# A 64-residue minibinder against a DUF3800 domain-containing protein

The starting design was a helical minibinder set against a DUF3800 domain-containing protein from the Terrabacteria group.

Target sequence: MSSGQDEDSVSQPDRSVLEQEMVRTAFQKKAVSRLPATDVLDLAIAFFTDRGYRAGKTGRPNQIFVMGGREGGLPRVTGEVAARADVGRPGVTLVTLDSFGERLGPAMEAFYQELRNRRKQAR

Starting binder sequence: QEMSKEDIYEFEMYSIANVLYEGDLEKARRIVAALTKEEVRYLLKIAPGAPPEVIEILREKLRQ

Backbone model:
Amino acid sequence: MSSGQDEDSVSQPDRSVLEQEMVRTAFQKKAVSRLPATDVLDLAIAFFTDRGYRAGKTGRPNQIFVMGGREGGLPRVTGEVAARADVGRPGVTLVTLDSFGERLGPAMEAFYQELRNRRKQAR
Amino acid sequence: QEMSKEDIYEFEMYSIANVLYEGDLEKARRIVAALTKEEVRYLLKIAPGAPPEVIEILREKLRQ
């Protein structure tokens, strides 16, 4: 009897290899913010949504996804914003901006500048 | 705002597609080896403009 053991019997490929290969991004930048990590992520969602991207939380802590629109035969660009609280000192949030598509780079750079501008104003 | 499971899957597949568009064939072979055939079919649908050699790697996976 060979029924009932289709895709699972061949075993799922090792996803850790995929994760390793996906480390490289087309854009990567780090920033420091005095905003709490949750506020950084909420700001990012609003920022990218206002610019026509889909952005939202993933159920994983400390990150949001950003996805662009489809244009012709090009894939939708994708990226992540991650925020880690209290890195080095209390009240310091480390923000990591990653993009897999080059077309998301300018929007990620603009968000980076927004974070820098808010830090200057807070002083 | 919580993304749906479908949105997360779409995000993940497009992230892979963006990496595959880079055209690094050895990396593409390692990535595709780690995918299910269902995922490969999805990638062929969403990334028809990928480099021809990458398209062939995807199609070869389906023939295994």
């Amino acid at each position: 009897m060979s029924s009932g053991q289709d895709e699972d019997s061949v075993s799922q490929p090792d996803r850790s290899v995929l994760e390793q290969e996906m480390v490289r991004t087309a854009f990567q930048k780090k920033a420091v913010s005095r905003l709490p990590a949750t506020d950084v992520l909420d700001l990012a969602i609003a920022f990218f949504t206002d610019r026509g991207y889909r952005a939202g939380k993933t159920g994983r802590p400390n990150q949001i996804f950003v996805m662009g629109g489809r244009e012709g035969g090009l894939p939708r660009v994708t990226g992540e914003v991650a925020a880690r609280a209290d890195v080095g000192r209390p009240g310091v949030t480390l923000v990591t901006l990653d993009s897999f598509g080059e077309r998301l780079g300018p929007a990620m750079e603009a968000f980076y500048q927004e974070l820098r501008n808010r830090r200057k104003q807070a002083r | 705002q919580e993304m749906s499971k479908e949105d997360i899957y779409e995000f993940e597949m497009y992230s892979i597609a963006n990496v595959l568009y880079e055209g690094d064939l050895e990396k593409a072979r390692r990535i595709v080896a780690a995918l299910t055939k269902e995922e490969v079919r999805y990638l062929l649908k969403i990334a028809p403009g990928a480099p021809p050699e990458v398209i062939e790697i995807l199609r070869e996976k389906l023939r295994q």

All structures and effects described here came from computation, not from experiment.

The binder's N-terminus lay along the target's Gly56 and Lys57. Helix 1 crossed the target's strands, with binder Phe11 on target Phe65 and Met67 and binder Ser15 hydrogen-bonded to target Thr78, then met the loop around target Pro75. Helix 2 rested against the target helix carrying Leu18 and Glu21. Binder Asp7, Glu10 and Glu39 formed salt bridges with target arginines.

## The end of binder helix 1 and the face of helix 2

Introducing Tyr21 to Val into the binder left its predicted affinity about unchanged. The tyrosine, late in helix 1, had hydrogen-bonded to the backbone of target Gly73 and packed on Leu74 and Pro75. Valine kept only the proline contact, suggesting that the others were dispensable. The starting design remained the parent sequence.

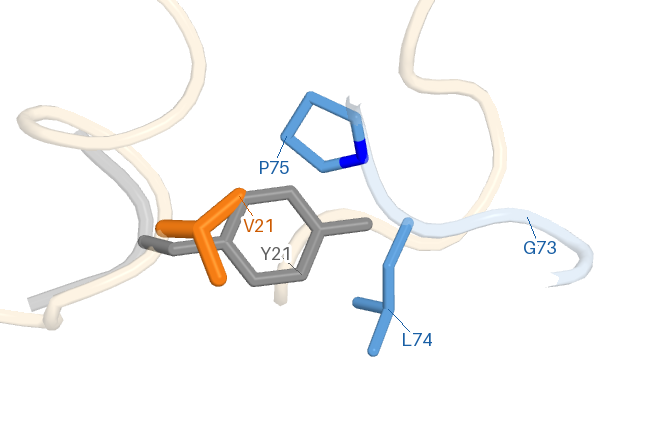
Binder Tyr21 to Val beside target Gly73, Leu74 and Pro75, with the old side chain gray, the new one orange and target residues blue. Throughout, dashed lines are the polar contacts of just the one model drawn; the text goes by what most predictions agree on, which may be fewer bonds.

The Lys27 to Arg variant was predicted to bind about as well as the parent sequence. In helix 2, lysine had only grazed target Glu21. Arginine formed a salt bridge with it and hydrogen-bonded to the backbones of target Glu21 and Arg24, but the like charge of Arg24 may have offset the gain. It was not adopted.

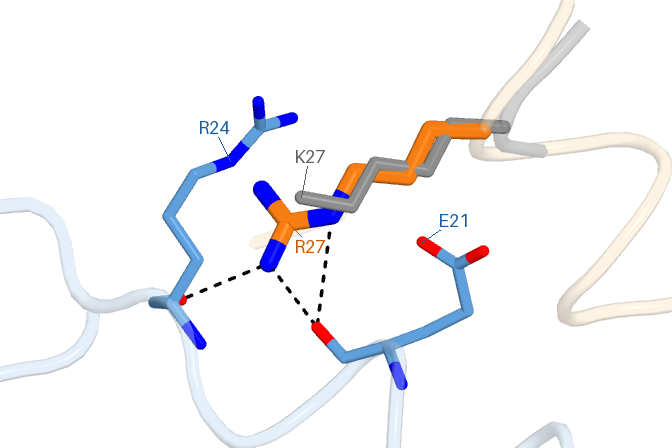
Binder Lys27 to Arg with target Glu21 and Arg24.

Computed affinity following Lys27 to Arg together with Ala34 to Gly turned out higher. Arginine made those same bonds, glycine kept alanine's backbone hydrogen bond to target Arg15, and binder Arg30 gained packing on target Val17. Removing the methyl group may have let helix 2 settle, though glycine was not tested without the arginine. This design became the parent sequence.

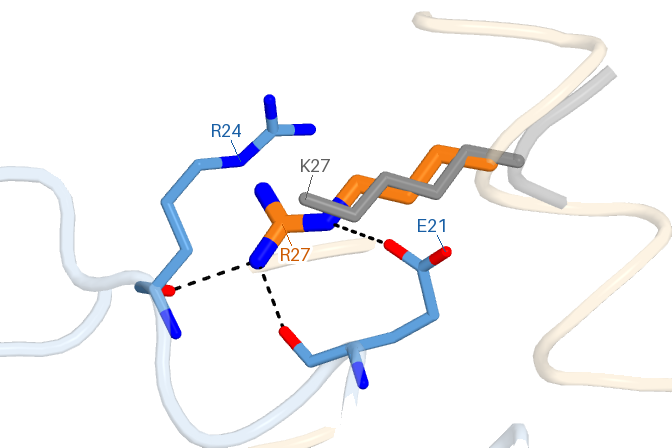
Binder Lys27 to Arg, in the double replacement, with target Glu21 and Arg24.

In the mutant combining Asn18 to Arg with Arg27 to Lys, predicted binding was greatly diminished. The asparagine in helix 1 had hydrogen-bonded to target Arg103 and the backbone of Arg76. Arginine packed on target Arg76, Val77 and Phe100 without those bonds, while lysine kept only packing on target Glu21. Either loss could have mattered, and both replacements were dropped.

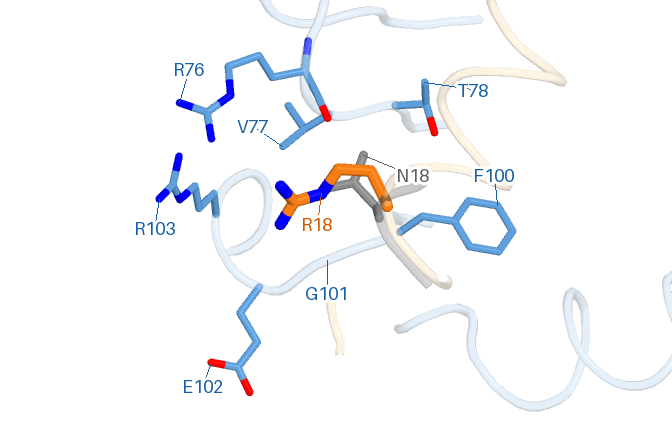
Binder Asn18 to Arg with target Arg76, Val77, Phe100 and Arg103.

Versus the parent sequence, the design with Gly34 to Ala and Leu35 to Arg was predicted to be the weaker binder. Alanine lost the backbone bond to target Arg15. Arginine, in the following loop, packed on target Leu18, which leucine had only brushed, perhaps placing charge on an unsuitable hydrophobic surface. The pair was discarded.

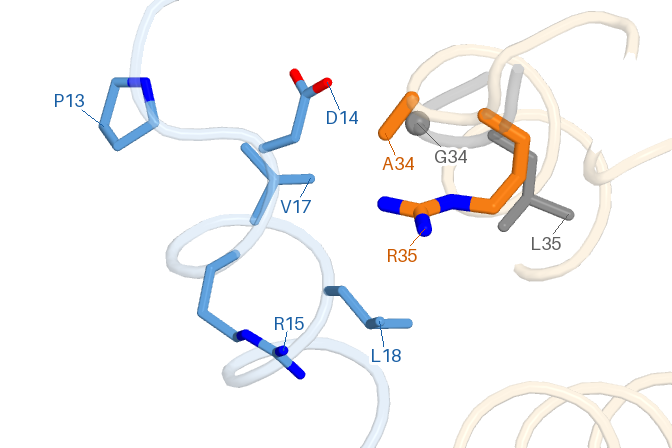
Binder Gly34 to Ala and Leu35 to Arg with target Asp14, Arg15 and Leu18.

## Around the target's Pro75 loop

Introducing Asn18 to Glu into the binder sharply decreased its predicted affinity. Glutamate hydrogen-bonded to target Thr78 instead of the Arg76 backbone and Arg103, and the binder's salt bridges nearby rearranged. A longer, charged group probably fitted poorly beside target Val77 and Phe100, and asparagine stayed.

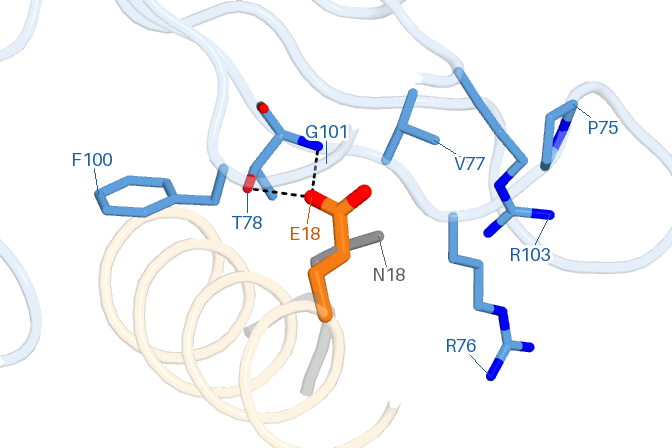
Binder Asn18 to Glu with target Arg76, Thr78, Phe100 and Arg103.

The Asn18 to Trp variant was also predicted to bind worse, though less severely. Tryptophan spread from target Leu74 to Val77 and onto Phe100 and Gly101, bonding to the loop's backbone but not to Arg103. Broader contact did not help, suggesting that the site suited a compact, neutral amide, which was retained.

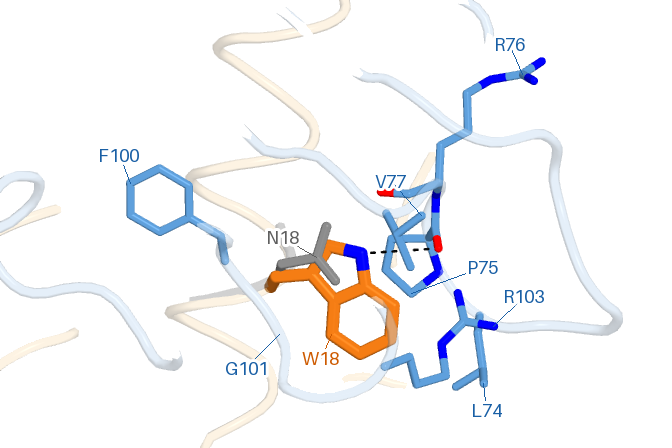
Binder Asn18 to Trp with target Pro75, Arg76, Phe100 and Gly101.

Modelled affinity following Tyr21 to Arg turned out lower. Like valine earlier, arginine kept only the packing on target Pro75, so the missing Gly73 bond was an unlikely explanation. Positive charge near the target's Arg76 may have been the difficulty, and binder Tyr14 also lost its contacts with target Arg70 and Pro75. Tyrosine was kept.

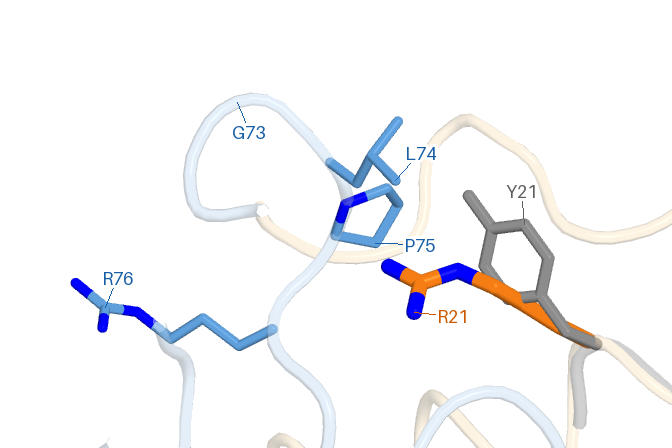
Binder Tyr21 to Arg with target Gly73, Leu74, Pro75 and Arg76.

## The target's helix and its preceding loop

In the Thr36 to Leu mutant, predicted binding was preserved. Threonine, in the loop after helix 2, had scarcely reached target Pro13 and Arg15. Leucine packed on Pro13, but this peripheral contact apparently added little and was not carried forward.

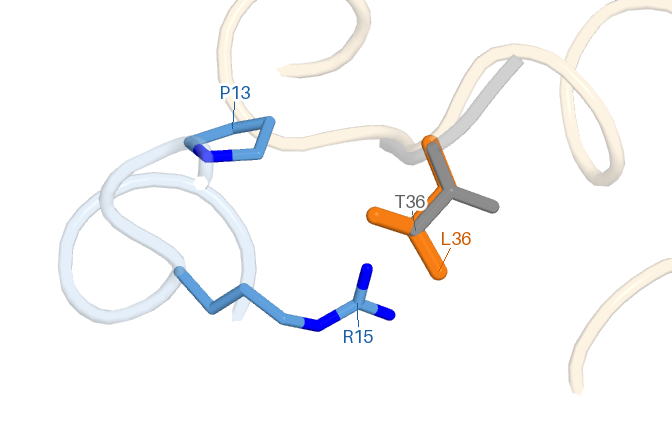
Binder Thr36 to Leu with target Pro13 and Arg15.

Against the parent sequence, the design with Ile16 to Thr and Arg27 to Leu was computed to be a far weaker binder. The smaller, polar threonine gave up helix 1's packing at this position on target Leu18 and Met22. Leucine touched target Glu21 but could not supply arginine's salt bridge or hydrogen bonds. The two effects were not separable, and neither replacement was kept.

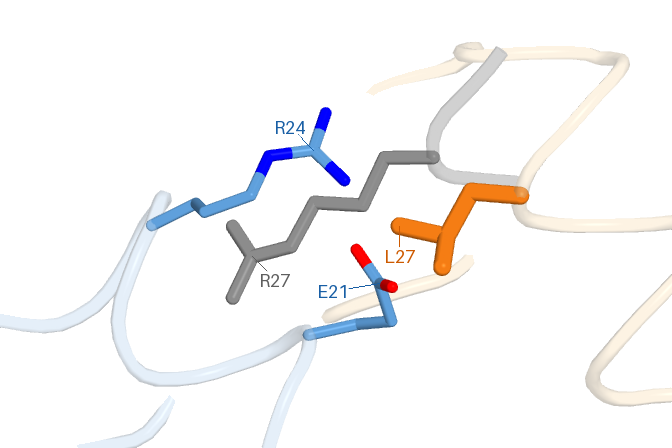
Binder Arg27 to Leu with target Glu21 and Arg24.

## The target's strands and the edges of the interface

Introducing Ile8 to Phe and Ala33 to Leu decreased the binder's predicted affinity. Isoleucine in helix 1 had packed on target Thr58 and Phe65, whereas the ring only skimmed Thr58 and Arg60. Leu33 in helix 2 gained a backbone hydrogen bond with target Asp14. The lost packing was a plausible but unisolated cause, and the pair was set aside.

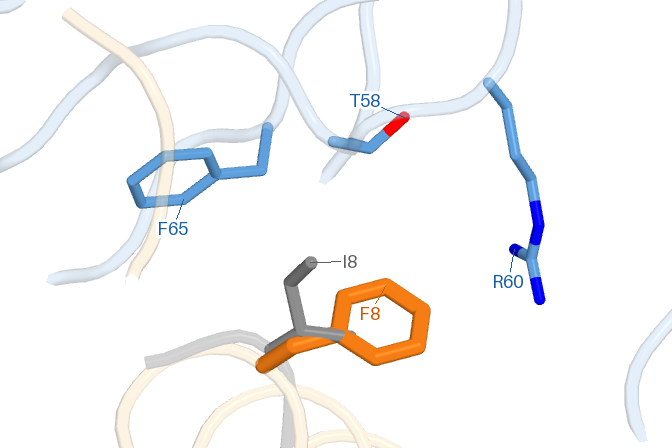
Binder Ile8 to Phe with target Thr58, Arg60 and Phe65.

The Met3 to Trp variant was predicted to bind better. Methionine, in the N-terminal loop, had covered target Ala55, Gly56 and Phe65. Tryptophan kept these contacts and the backbone bond to target Lys57 while reaching Arg54 and Met67. Its broad ring probably covered this strand surface more fully, outweighing the lost salt bridge between binder Glu10 and target Arg54. It joined Arg27 and Gly34 in the parent sequence.

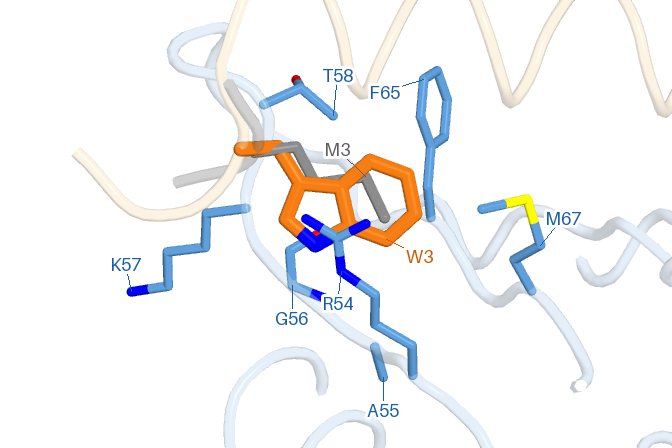
Binder Met3 to Trp with target Arg54, Gly56, Phe65 and Met67.

Predicted affinity following Glu2 to Asp and Ile31 to Trp turned out lower. Aspartate packed on target Lys57, which glutamate had hardly touched. Tryptophan in helix 2 kept target Leu18 but traded Glu21 for Met22, and binder Arg27 lost its salt bridge. The ring's bulk may have disturbed that network, though it was not tested alone. Both were dropped.

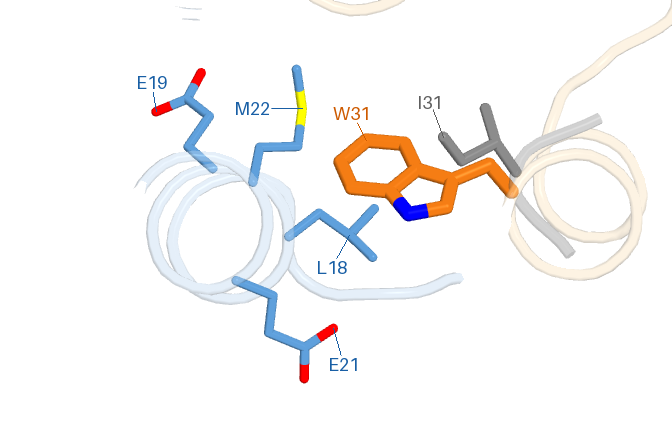
Binder Ile31 to Trp with target Leu18, Glu21 and Met22.

In the Gly34 to Ala mutant, computed binding was preserved. Alanine kept the backbone bond to target Arg15 and added packing on Leu18, while binder Arg30 left target Val17. Glycine stayed, but it appeared inessential in this background, which cast suspicion on Arg35 in the earlier pair.

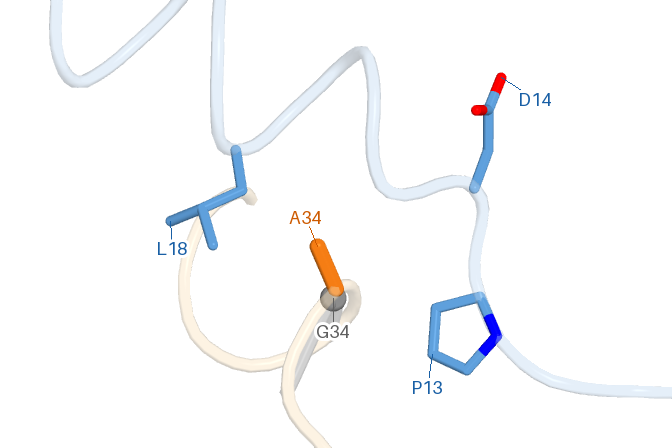
Binder Gly34 to Ala with target Pro13, Asp14 and Leu18.

Versus the parent sequence, the design with Glu2 to Asn and Glu10 to Asp was predicted to be an equally good binder. Position 2 remained at the fringe of target Lys57. The shorter acid at position 10 lost the salt bridge to target Arg76 and most contact with Met67, apparently at little cost. Neither was adopted.

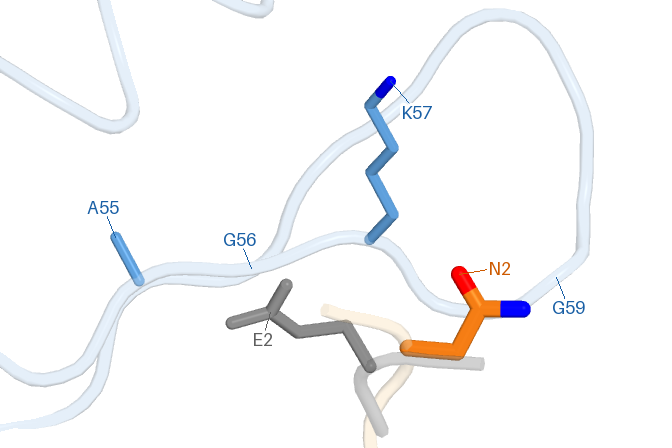
Binder Glu2 to Asn with target Gly56, Lys57 and Gly59.

## The target-facing sides of binder helices 1 and 2

Introducing Tyr14 to Asp into the binder left its modelled affinity about unchanged. Tyrosine had packed on target Met67, Pro75 and Arg76. Aspartate formed salt bridges with target Arg70 and Arg76 and bonded to the Arg76 backbone, seemingly an even trade of packing for charge pairing. Tyrosine remained.

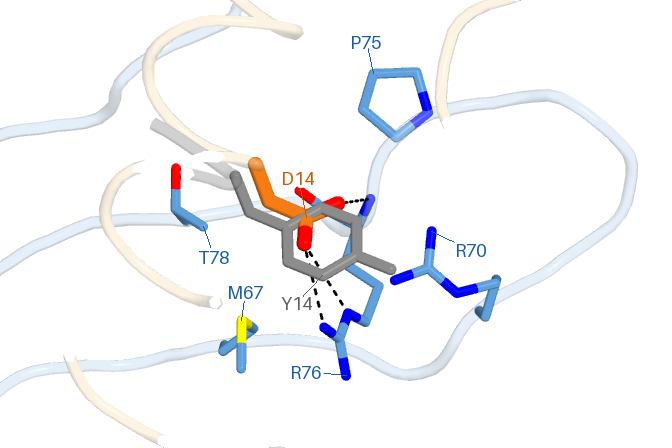
Binder Tyr14 to Asp with target Met67, Arg70, Pro75 and Arg76.

The Glu22 to Lys variant was expected to bind about as well. Glutamate at the end of helix 1 had just brushed target Ala26, and lysine found a salt bridge with target Glu102. Such an edge pairing may gain little over contact with water, and it was not kept.

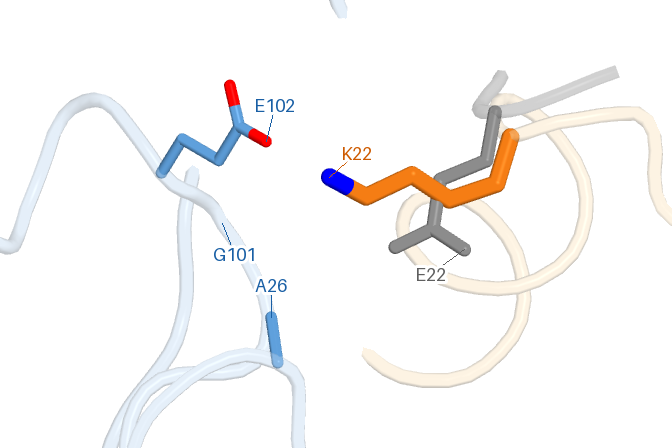
Binder Glu22 to Lys with target Ala26, Gly101 and Glu102.

Predicted affinity following Asp7 to Trp and Arg27 to Trp turned out much lower. Trp7 still packed on target Arg54, and Trp27 packed on target Glu21 and Arg24 and hydrogen-bonded to Glu21. Both original salt bridges were gone, however, and the rings apparently could not compensate. Neither replacement could be singled out, and the parent sequence stood.

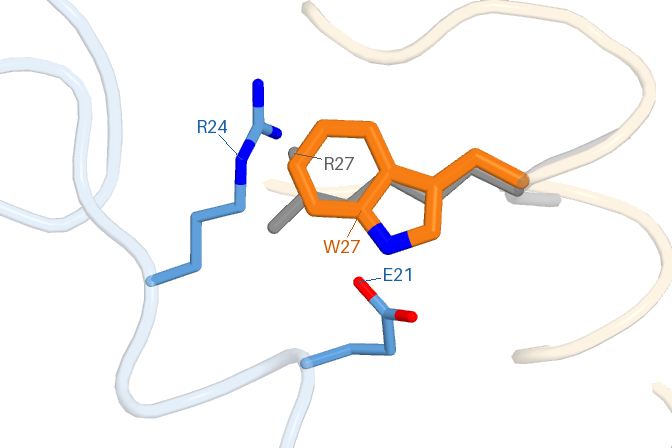
Binder Arg27 to Trp with target Glu21 and Arg24.

## What the target wants from a binder

The best design carried Met3 to Trp, Lys27 to Arg and Ala34 to Gly. It was predicted to bind far better than the starting design, with a confidently modelled interface.

Final binder sequence: QEWSKEDIYEFEMYSIANVLYEGDLERARRIVAGLTKEEVRYLLKIAPGAPPEVIEILREKLRQ

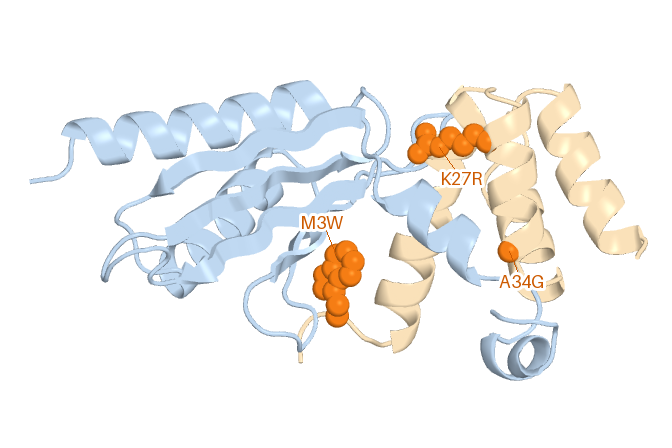
The final complex, with the target pale blue, the binder pale orange and side chains differing from the start as orange spheres.

The predictions favored a broad aromatic at binder position 3, over target Phe65 and Met67, and a compact asparagine at 18, bonded to the target's Arg76 backbone. Binder Phe11, Ser15 and Val19 also sat on the target's strands but were never varied.

On evidence from paired replacements, they favored aliphatic side chains at binder positions 8, 16, 31 and 35, an acid at 7 for target Arg54, and arginine at 27 for target Glu21. Glycine or alanine suited position 34. Binder positions 2, 10, 14, 22 and 36 tolerated the alternatives tried, and 21 accepted valine.

The predictions argued against charge or bulk at binder position 18, arginine at 21, and designs that sacrificed the Arg27 salt bridge. Extra contacts at the rim did not by themselves improve predicted binding.